# Mutating a minibinder against methylated-DNA--[protein]-cysteine S-methyltransferase

The target is methylated-DNA--[protein]-cysteine S-methyltransferase from Actinomycetes.

Target sequence: MRGVTDNARVDVETCASVEIPTPIGPLGVVVTARGVLAVGLGGLTSAEQAARSLNGLVPGSLPGPVERVRGELGEYFEGMRQAFTVPIDWRLSSGYALEVRRMLAETVAYGDTISYSGLARLVRDEDVEGRDGAARAVGRAMATNPVPLLVPCHRVLAADGSLHGFGGGLEMKRRLLALEGAVPATLF

Starting binder: MKEVIKEQKEAGAQGTRQRERNVKRADSEERKERAKENLKQYKKNVKKFLKKLEKALEEEEAQ

Co-folded model of the target and the binder:
């Protein structure tokens, strides 16, 4: 009987939430001991909603991880950081979406962009058949990205350079790309 | 479309000047080095963007 009780205790872990003001609006961030689990464009509501899909998280305090992500996001928006060093907690990503999101985070640097089909090709080197399907699947992986910014879905564009879509809206995507020098500067 | 290119060059220059100020204002050697690297990468990115923009406008004129 001791094993059943022990298993229940092992499934509980601390997460921490922080909302960070930025030039593109408030960002909600949920961290665990593994890293950044979720980022919500527009605030904590969407980040916490995404985090609820992972069982066993209990709100608490993780001051080290929180201050680290706060610091790096601050530096990014000030134009003093081009790459994040905080780890990503990948548990909200699985299957093909995980492969796409990892490839994107590992290969498309600050100020670079890639097309949906180009990213599909990097993940799986499939040529003709399934090209449209693969690009669509990449699009879905970007639209449902639980960790925007750290997984830089704003850097994925249509083949003609158009912005196409982004979870926080096209203006927010344009602002992020402009911050990185990849498109025209933000108007304001 | 020379006006569009001129506007984007000026916007890039503004972003560059902000990053130059970031280097000057950095309050530690570590922050200064990161600011210098960001300035270098930003300038490179703007050059790439302007080159792509010029190419796209040349293709549009050829149609």
């Amino acid at each position: 009987m001791r094993g059943v009780t022990d298993n229940a205790r092992v499934d509980v872990e601390t997460c921490a939430s922080v909302e960070i003001p930025t030039p593109i609006g408030p960002l909600g961030v949920v961290v665990t001991a593994r890293g950044v689990l979720a980022v919500g464009l527009g605030g904590l509501t969407s980040a916490e909603q995404a985090a609820r899909s992972l069982n066993g998280l209990v709100p608490g305090s993780l001051p080290g991880p929180v201050e680290r992500v706060r610091g790096e996001l601050g530096e990014y928006f000030e134009g003093m950081r081009q790459a994040f060093t905080v780890p990503i907690d990948w548990r909200l990503s699985s299957g093909y979406a995980l492969e796409v999101r990892r490839m994107l985070a590992e290969t498309v640097a600050y100020g670079d962009t890639i097309s949906y089909s180009g990213l599909a090709r990097l993940v799986r080197d499939e040529d003709v058949e399934g090209r449209d399907g693969a690009a669509r699947a990449v699009g879905r992986a970007m639209a449902t990205n639980p960790v925007p910014l750290l997984v830089p879905c704003h850097r994925v564009l249509a083949a003609d350079g158009s912005l196409h879509g982004f979870g926080g809206g096209l203006e927010m995507k344009r602002r992020l790309l402009a911050l990185e020098g990849a498109v025209p500067a933000t108007l304001f | 479309m020379k006006e569009v290119i001129k506007e984007q060059k000026e916007a890039g220059a503004q972003g560059t000047r902000q990053r130059e100020r970031n280097v000057k204002r950095a309050d530690s050697e570590e922050r200064k080095e990161r600011a210098k690297e960001n300035l270098k990468q930003y300038k490179k990115n703007v050059k790439k963007f302007l080159k792509k923009l010029e190419k796209a406008l040349e293709e549009e004129e050829a149609q």

All structures and binding effects here are computed rather than measured.

## Round 1: Gln8 to Met, Arg31 to Gly

Problem: What's the likely effect of mutating binder Gln8 to Met and Arg31 to Gly?

Solution: A predicted loss in binding, so the starting design remains the baseline. There, Gln8 on the first helix rests against target Pro184, and Arg31 on the second forms a salt bridge with target Glu75. Glycine cannot make that bridge and tends to loosen helices, but the variant has no reliable pose and neither mutation can be blamed alone.

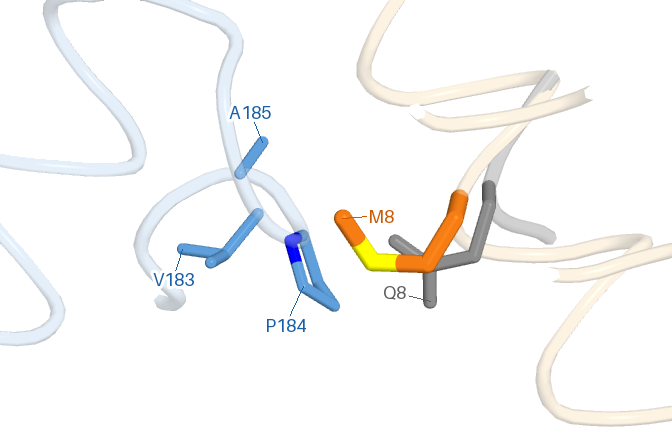
Gln8 to Met, overlaid on the baseline pose, with the old side chain gray, the new one orange, and target Val183, Pro184 and Ala185 blue. These views use one predicted model apiece and draw its polar contacts as dashes; the text follows the consensus of the predictions, so the two can differ.

## Round 2: Arg19 to Leu, Glu37 to Arg

Problem: What would you expect from Arg19 to Leu together with Glu37 to Arg?

Solution: Expect weaker binding. Arg19 hydrogen bonds to the backbone of target Leu179, while Glu37 only grazes target Gln82. The variant's placement is uncertain, but leucine's side chain cannot donate that bond, making it the likelier cause.

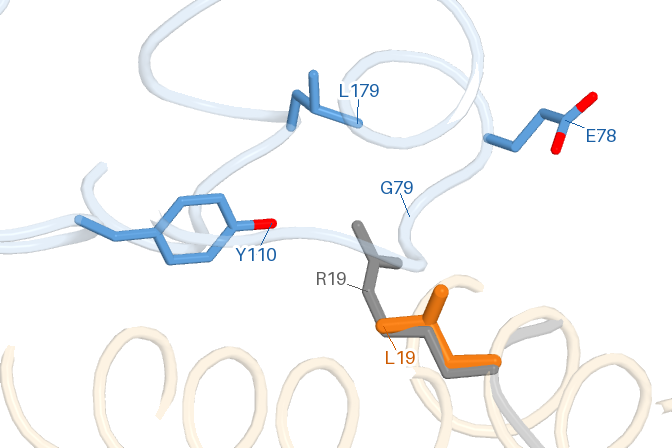
Arg19 to Leu, overlaid on the baseline pose, near target Tyr110 and Leu179.

## Round 3: Arg19 to Phe

Problem: Would Arg19 to Phe make a stronger or a weaker candidate?

Solution: Weaker, the prediction suggests, with no dependable pose. Phenylalanine offers bulk but, like leucine, no donor for the backbone of target Leu179. This position probably needs arginine's long reach and polar tip.

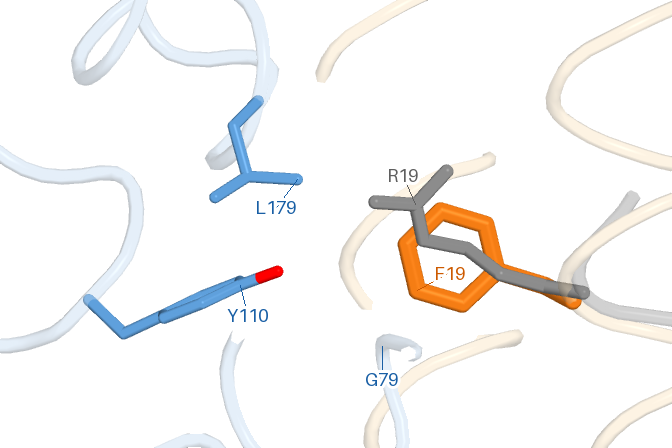
Arg19 to Phe beside target Gly79, Tyr110 and Leu179.

## Round 4: Arg31 to Lys

Problem: Would Arg31 to Lys help or hurt the interaction?

Solution: It is predicted to hurt. Lysine keeps the positive charge that pairs with target Glu75, yet no clear binding mode emerges. Charge alone seems insufficient, perhaps because arginine's flat guanidinium group reaches farther and engages a carboxylate more fully.

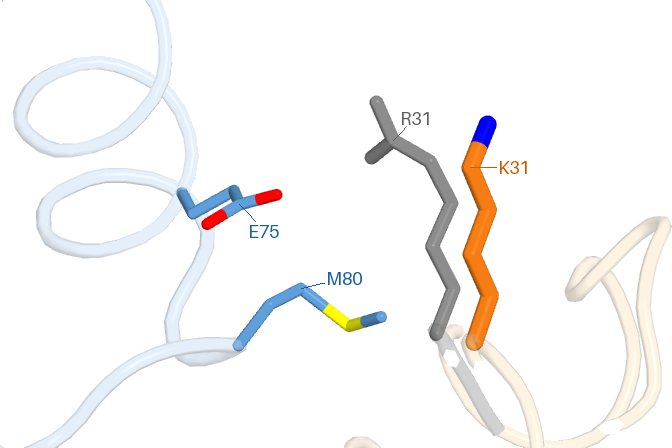
Arg31 to Lys near target Glu75 and Met80.

## Round 5: Asn22 to Ala

Problem: What's the likely effect of Asn22 to Ala?

Solution: A loss in predicted binding. Asn22, on the first helix, hydrogen bonds to the backbone of target Glu78 and leans on target Met80. The new contacts are uncertain, but alanine may be too small to offer much to either.

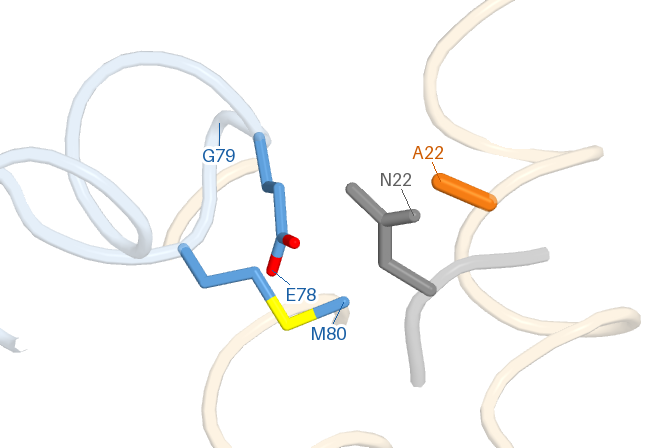
Asn22 to Ala beside target Glu78, Gly79 and Met80.

## Round 6: Arg34 to Tyr

Problem: What would you expect if the binder carried Arg34 to Tyr?

Solution: Expect weaker binding. Arg34 pairs with target Glu75 but also sits near the positive target Arg81. Tyrosine would remove both attraction and repulsion, and its rigid ring may fit poorly. Without a trustworthy pose, the cause stays open.

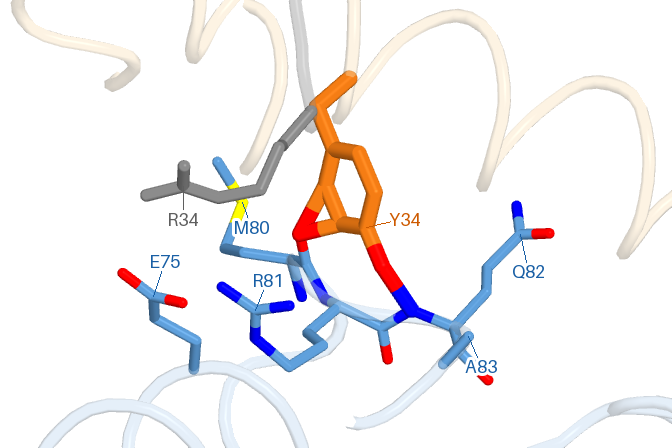
Arg34 to Tyr among target Glu75, Met80, Arg81 and Gln82.

## Round 7: Arg31 to Asn

Problem: Is the Arg31 to Asn variant a stronger or a weaker candidate?

Solution: Weaker, as modelled, and it cannot be placed reliably. Asparagine is short and neutral, so it cannot replace the salt bridge to target Glu75, which plausibly explains the loss.

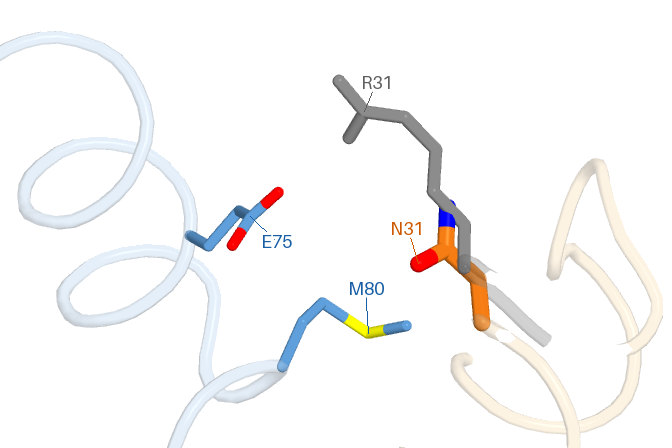
Arg31 to Asn near target Glu75 and Met80.

## Round 8: Gln8 to Ile, Arg31 to Asp

Problem: Would Gln8 to Ile plus Arg31 to Asp help or hurt?

Solution: They hurt predicted binding and leave the pose unresolved. Isoleucine could in principle keep Gln8's contact with target Pro184, whereas aspartate would face target Glu75 with a like charge. That reversal is the likelier problem, though it is not tested alone.

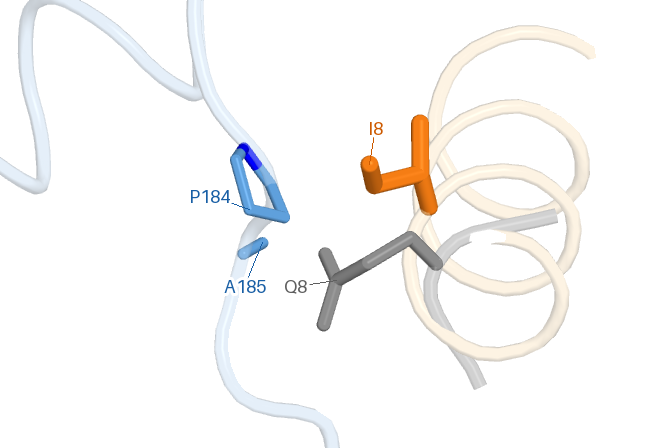
Gln8 to Ile beside target Pro184 and Ala185.

## Round 9: Asn22 to Val

Problem: What's the likely effect of Asn22 to Val?

Solution: A large predicted gain, and this variant becomes the baseline. Valine gives up the hydrogen bond to target Glu78 but stays against target Met80. Its branched, nonpolar side chain probably suits methionine better than polar asparagine or tiny alanine does.

Elsewhere, binder Arg34 picks up contact with target Met80 as binder Asn38 loses it, and Gln8 shifts from target Pro184 to Ala185 and Leu187.

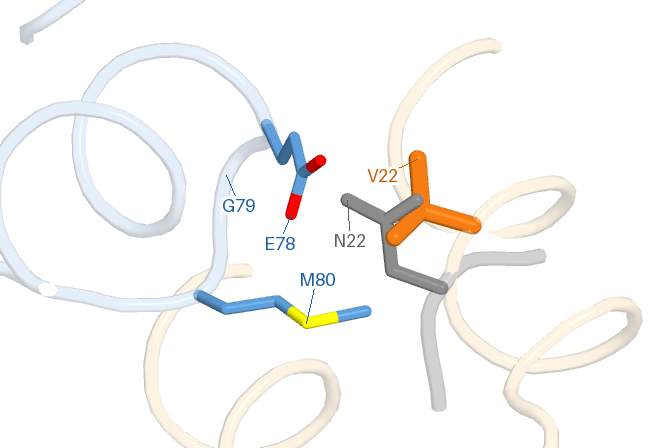
Asn22 to Val beside target Glu78, Gly79 and Met80.

## Round 10: Phe49 to His

Problem: What would you expect from Phe49 to His?

Solution: Expect much weaker binding. Phe49, on the second helix, covers target Val183, Pro184 and Leu187, a hydrophobic stretch of loop. Histidine's smaller, more polar ring presumably matches that surface poorly, although there is no reliable pose to confirm this.

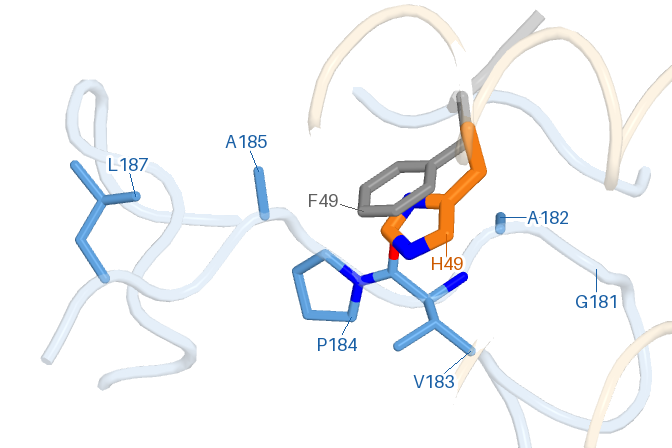
Phe49 to His with target Val183, Pro184 and Leu187.

## Round 11: Glu33 to Lys, Asn38 to Thr

Problem: Would Glu33 to Lys with Asn38 to Thr give a stronger or a weaker candidate?

Solution: Stronger, by prediction, and both mutations join Val22 in the baseline. Position 33 makes no lasting target contact before or after. Thr38 keeps asparagine's packing against target Gly79 and Gln82, but trades hydrogen bonds with target Gln82 and Tyr110 for bonding to the backbone of target Arg81.

The backbone of binder Glu37 now bonds to target Gln82, while binder Ala35 leaves target Met80. The contacts point to threonine, but this round cannot separate the mutations.

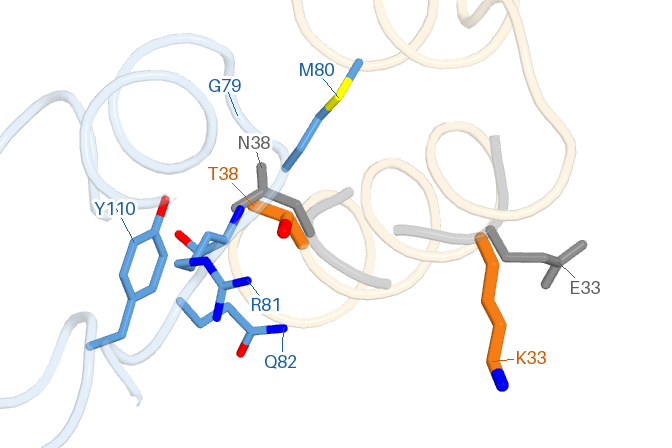
Asn38 to Thr and Glu33 to Lys, with target Gly79, Arg81, Gln82 and Tyr110.

## Round 12: Gln8 to His, Phe49 to Gln

Problem: Would Gln8 to His and Phe49 to Gln help or hurt?

Solution: They are predicted to hurt badly. His8 touches target Pro184 instead of bonding to and resting against target Ala185. Gln49 still meets target Ala182, Val183 and Pro184, but brings a polar amide to a greasy patch. Binder Ala11 and Val46 also lose touch with that proline. Poorer hydrophobic packing is a plausible cause, and either mutation may contribute.

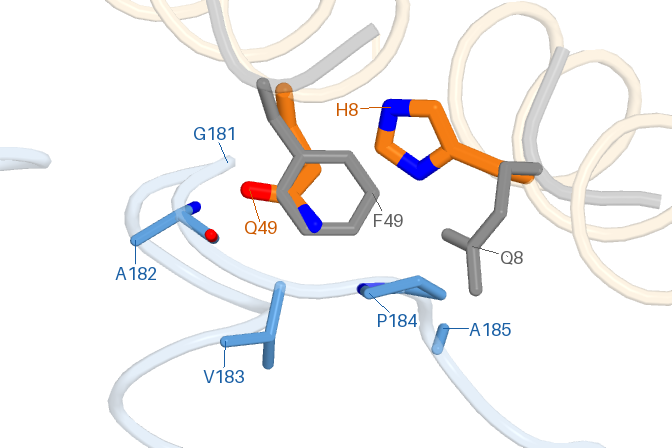
Phe49 to Gln and Gln8 to His along target Gly181 through Ala185.

## Round 13: Glu37 to Leu

Problem: What's the likely effect of Glu37 to Leu?

Solution: No real change in predicted binding, so the baseline keeps Glu37. Both residues hydrogen bond to target Gln82 through their own backbone, which probably explains why the side chain matters little.

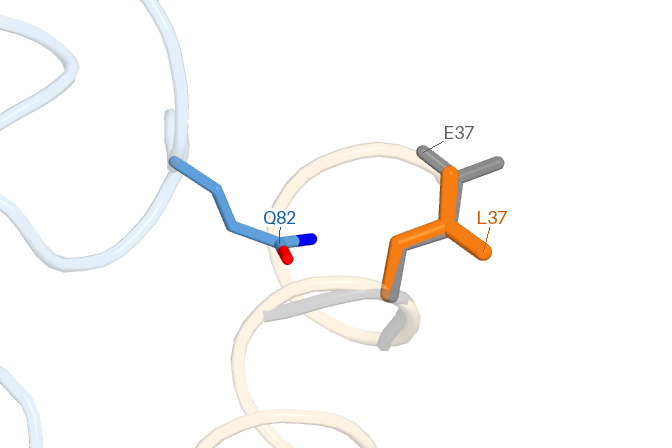
Glu37 to Leu beside target Gln82.

## Round 14: Asn45 to His

Problem: What would you expect if the binder carried Asn45 to His?

Solution: Expect far weaker binding. Asn45 nestles against target Gly111 and Gly181, linking the backbones of target Tyr110 and Glu180 through hydrogen bonds. Histidine bonds to target Tyr110 and Gly111 and touches Asp112, but loses the link to Glu180.

Binder Glu37 and Thr38 also let go of target Gln82, and Thr38 loses its bond to target Arg81. The larger ring may be nudging the helix out of position.

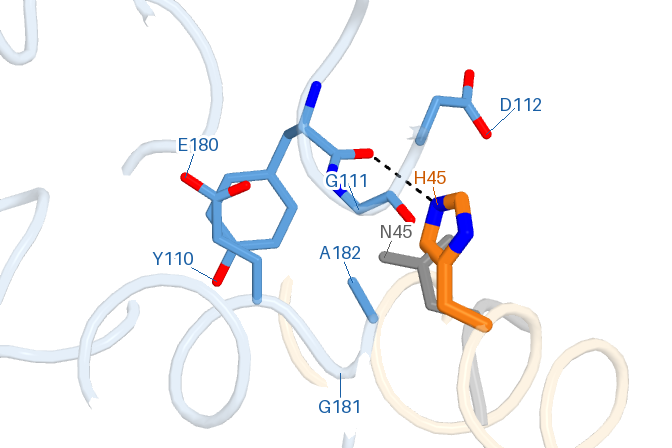
Asn45 to His among target Tyr110, Gly111, Asp112, Glu180 and Gly181.

## Round 15: Arg31 to Gly, Tyr42 to Glu

Problem: Do Arg31 to Gly and Tyr42 to Glu make a stronger or a weaker candidate?

Solution: Much weaker, as computed, with no settled pose. In the current baseline, Arg31 pairs with target Glu78 and lies against target Met80, while Tyr42 covers target Glu180 and Gly181. Glycine removes the arginine side chain, and glutamate would bring negative charge near target Glu180. Both could contribute.

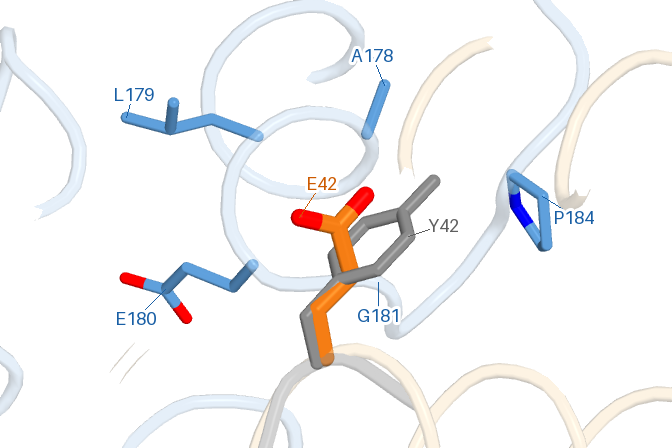
Tyr42 to Glu, overlaid on the baseline pose, near target Glu180 and Gly181.

## Round 16: Thr38 to Asn

Problem: Would Thr38 to Asn help or hurt?

Solution: It hurts predicted binding greatly. Asparagine touches target Gly79 and Met80 and bonds to Tyr110, giving up threonine's contacts with target Arg81 and Gln82. Binder Ala35 regains target Met80, but Glu37 loses its bond to target Gln82.

Because Lys33 stays, this round isolates the value of Thr38. Its short, hydroxyl-bearing side chain seems better placed to reach this loop's backbone.

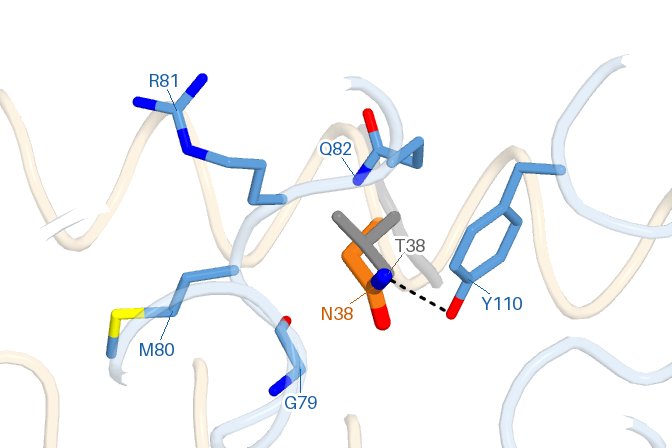
Thr38 to Asn with target Gly79 through Gln82 and Tyr110.

## Round 17: Thr38 to Asn, Tyr42 to Asn

Problem: What's the likely effect of Thr38 to Asn plus Tyr42 to Asn?

Solution: A large predicted loss, with no credible pose. Asn38 is already costly alone. Asn42 would probably cover less of target Glu180 and Gly181 than tyrosine does, but its share of the damage is unknown.

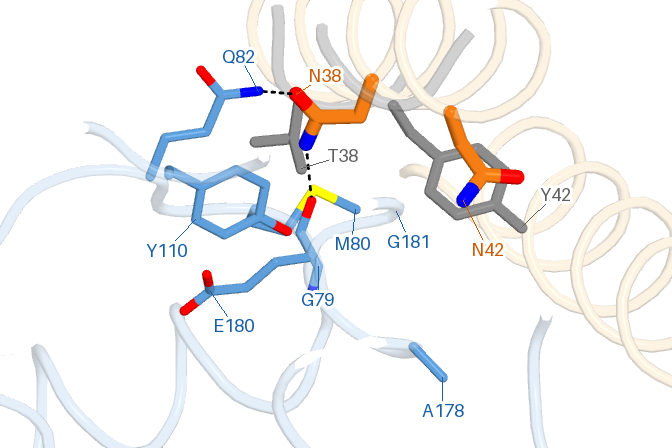
Thr38 to Asn and Tyr42 to Asn, with target Gly79, Gln82, Glu180 and Gly181.

## What this target wants from a binder

The best design carries Asn22 to Val, Glu33 to Lys and Asn38 to Thr, and is predicted to bind far better than the start.

Final binder: MKEVIKEQKEAGAQGTRQRERVVKRADSEERKKRAKETLKQYKKNVKKFLKKLEKALEEEEAQ

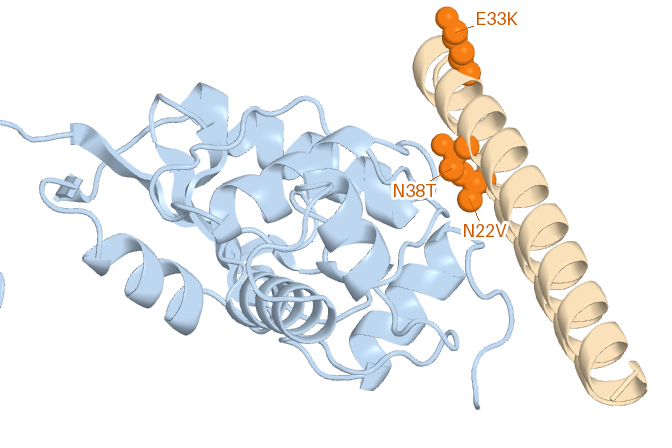
The final complex, with the target pale blue, the binder pale orange and the mutated side chains as orange spheres.

Around target Glu78 through Gln82, the predictions favor a branched hydrophobic residue at binder position 22, valine, against Met80, and threonine at 38, bonded to the target backbone. They also favor arginine at 31 and 34. Both end up against target Met80, and Arg31 pairs with target Glu78.

Farther along, the predictions favor polar side chains that fit the target's exposed backbone: Arg19 for target Leu179, and compact Asn45 for target Tyr110 and Glu180. Phe49 suits the hydrophobic loop from target Ala182 to Pro184. Gln8 and Tyr42 also make contact, but are only mutated alongside other residues, and Lys48's salt bridge with target Asp112 goes untested. Position 37 accepts glutamate or leucine.

The predictions argue against replacing the interface arginines, even with lysine at 31, shrinking position 22 to alanine, restoring asparagine at 38, enlarging 45 to histidine, or making 49 polar.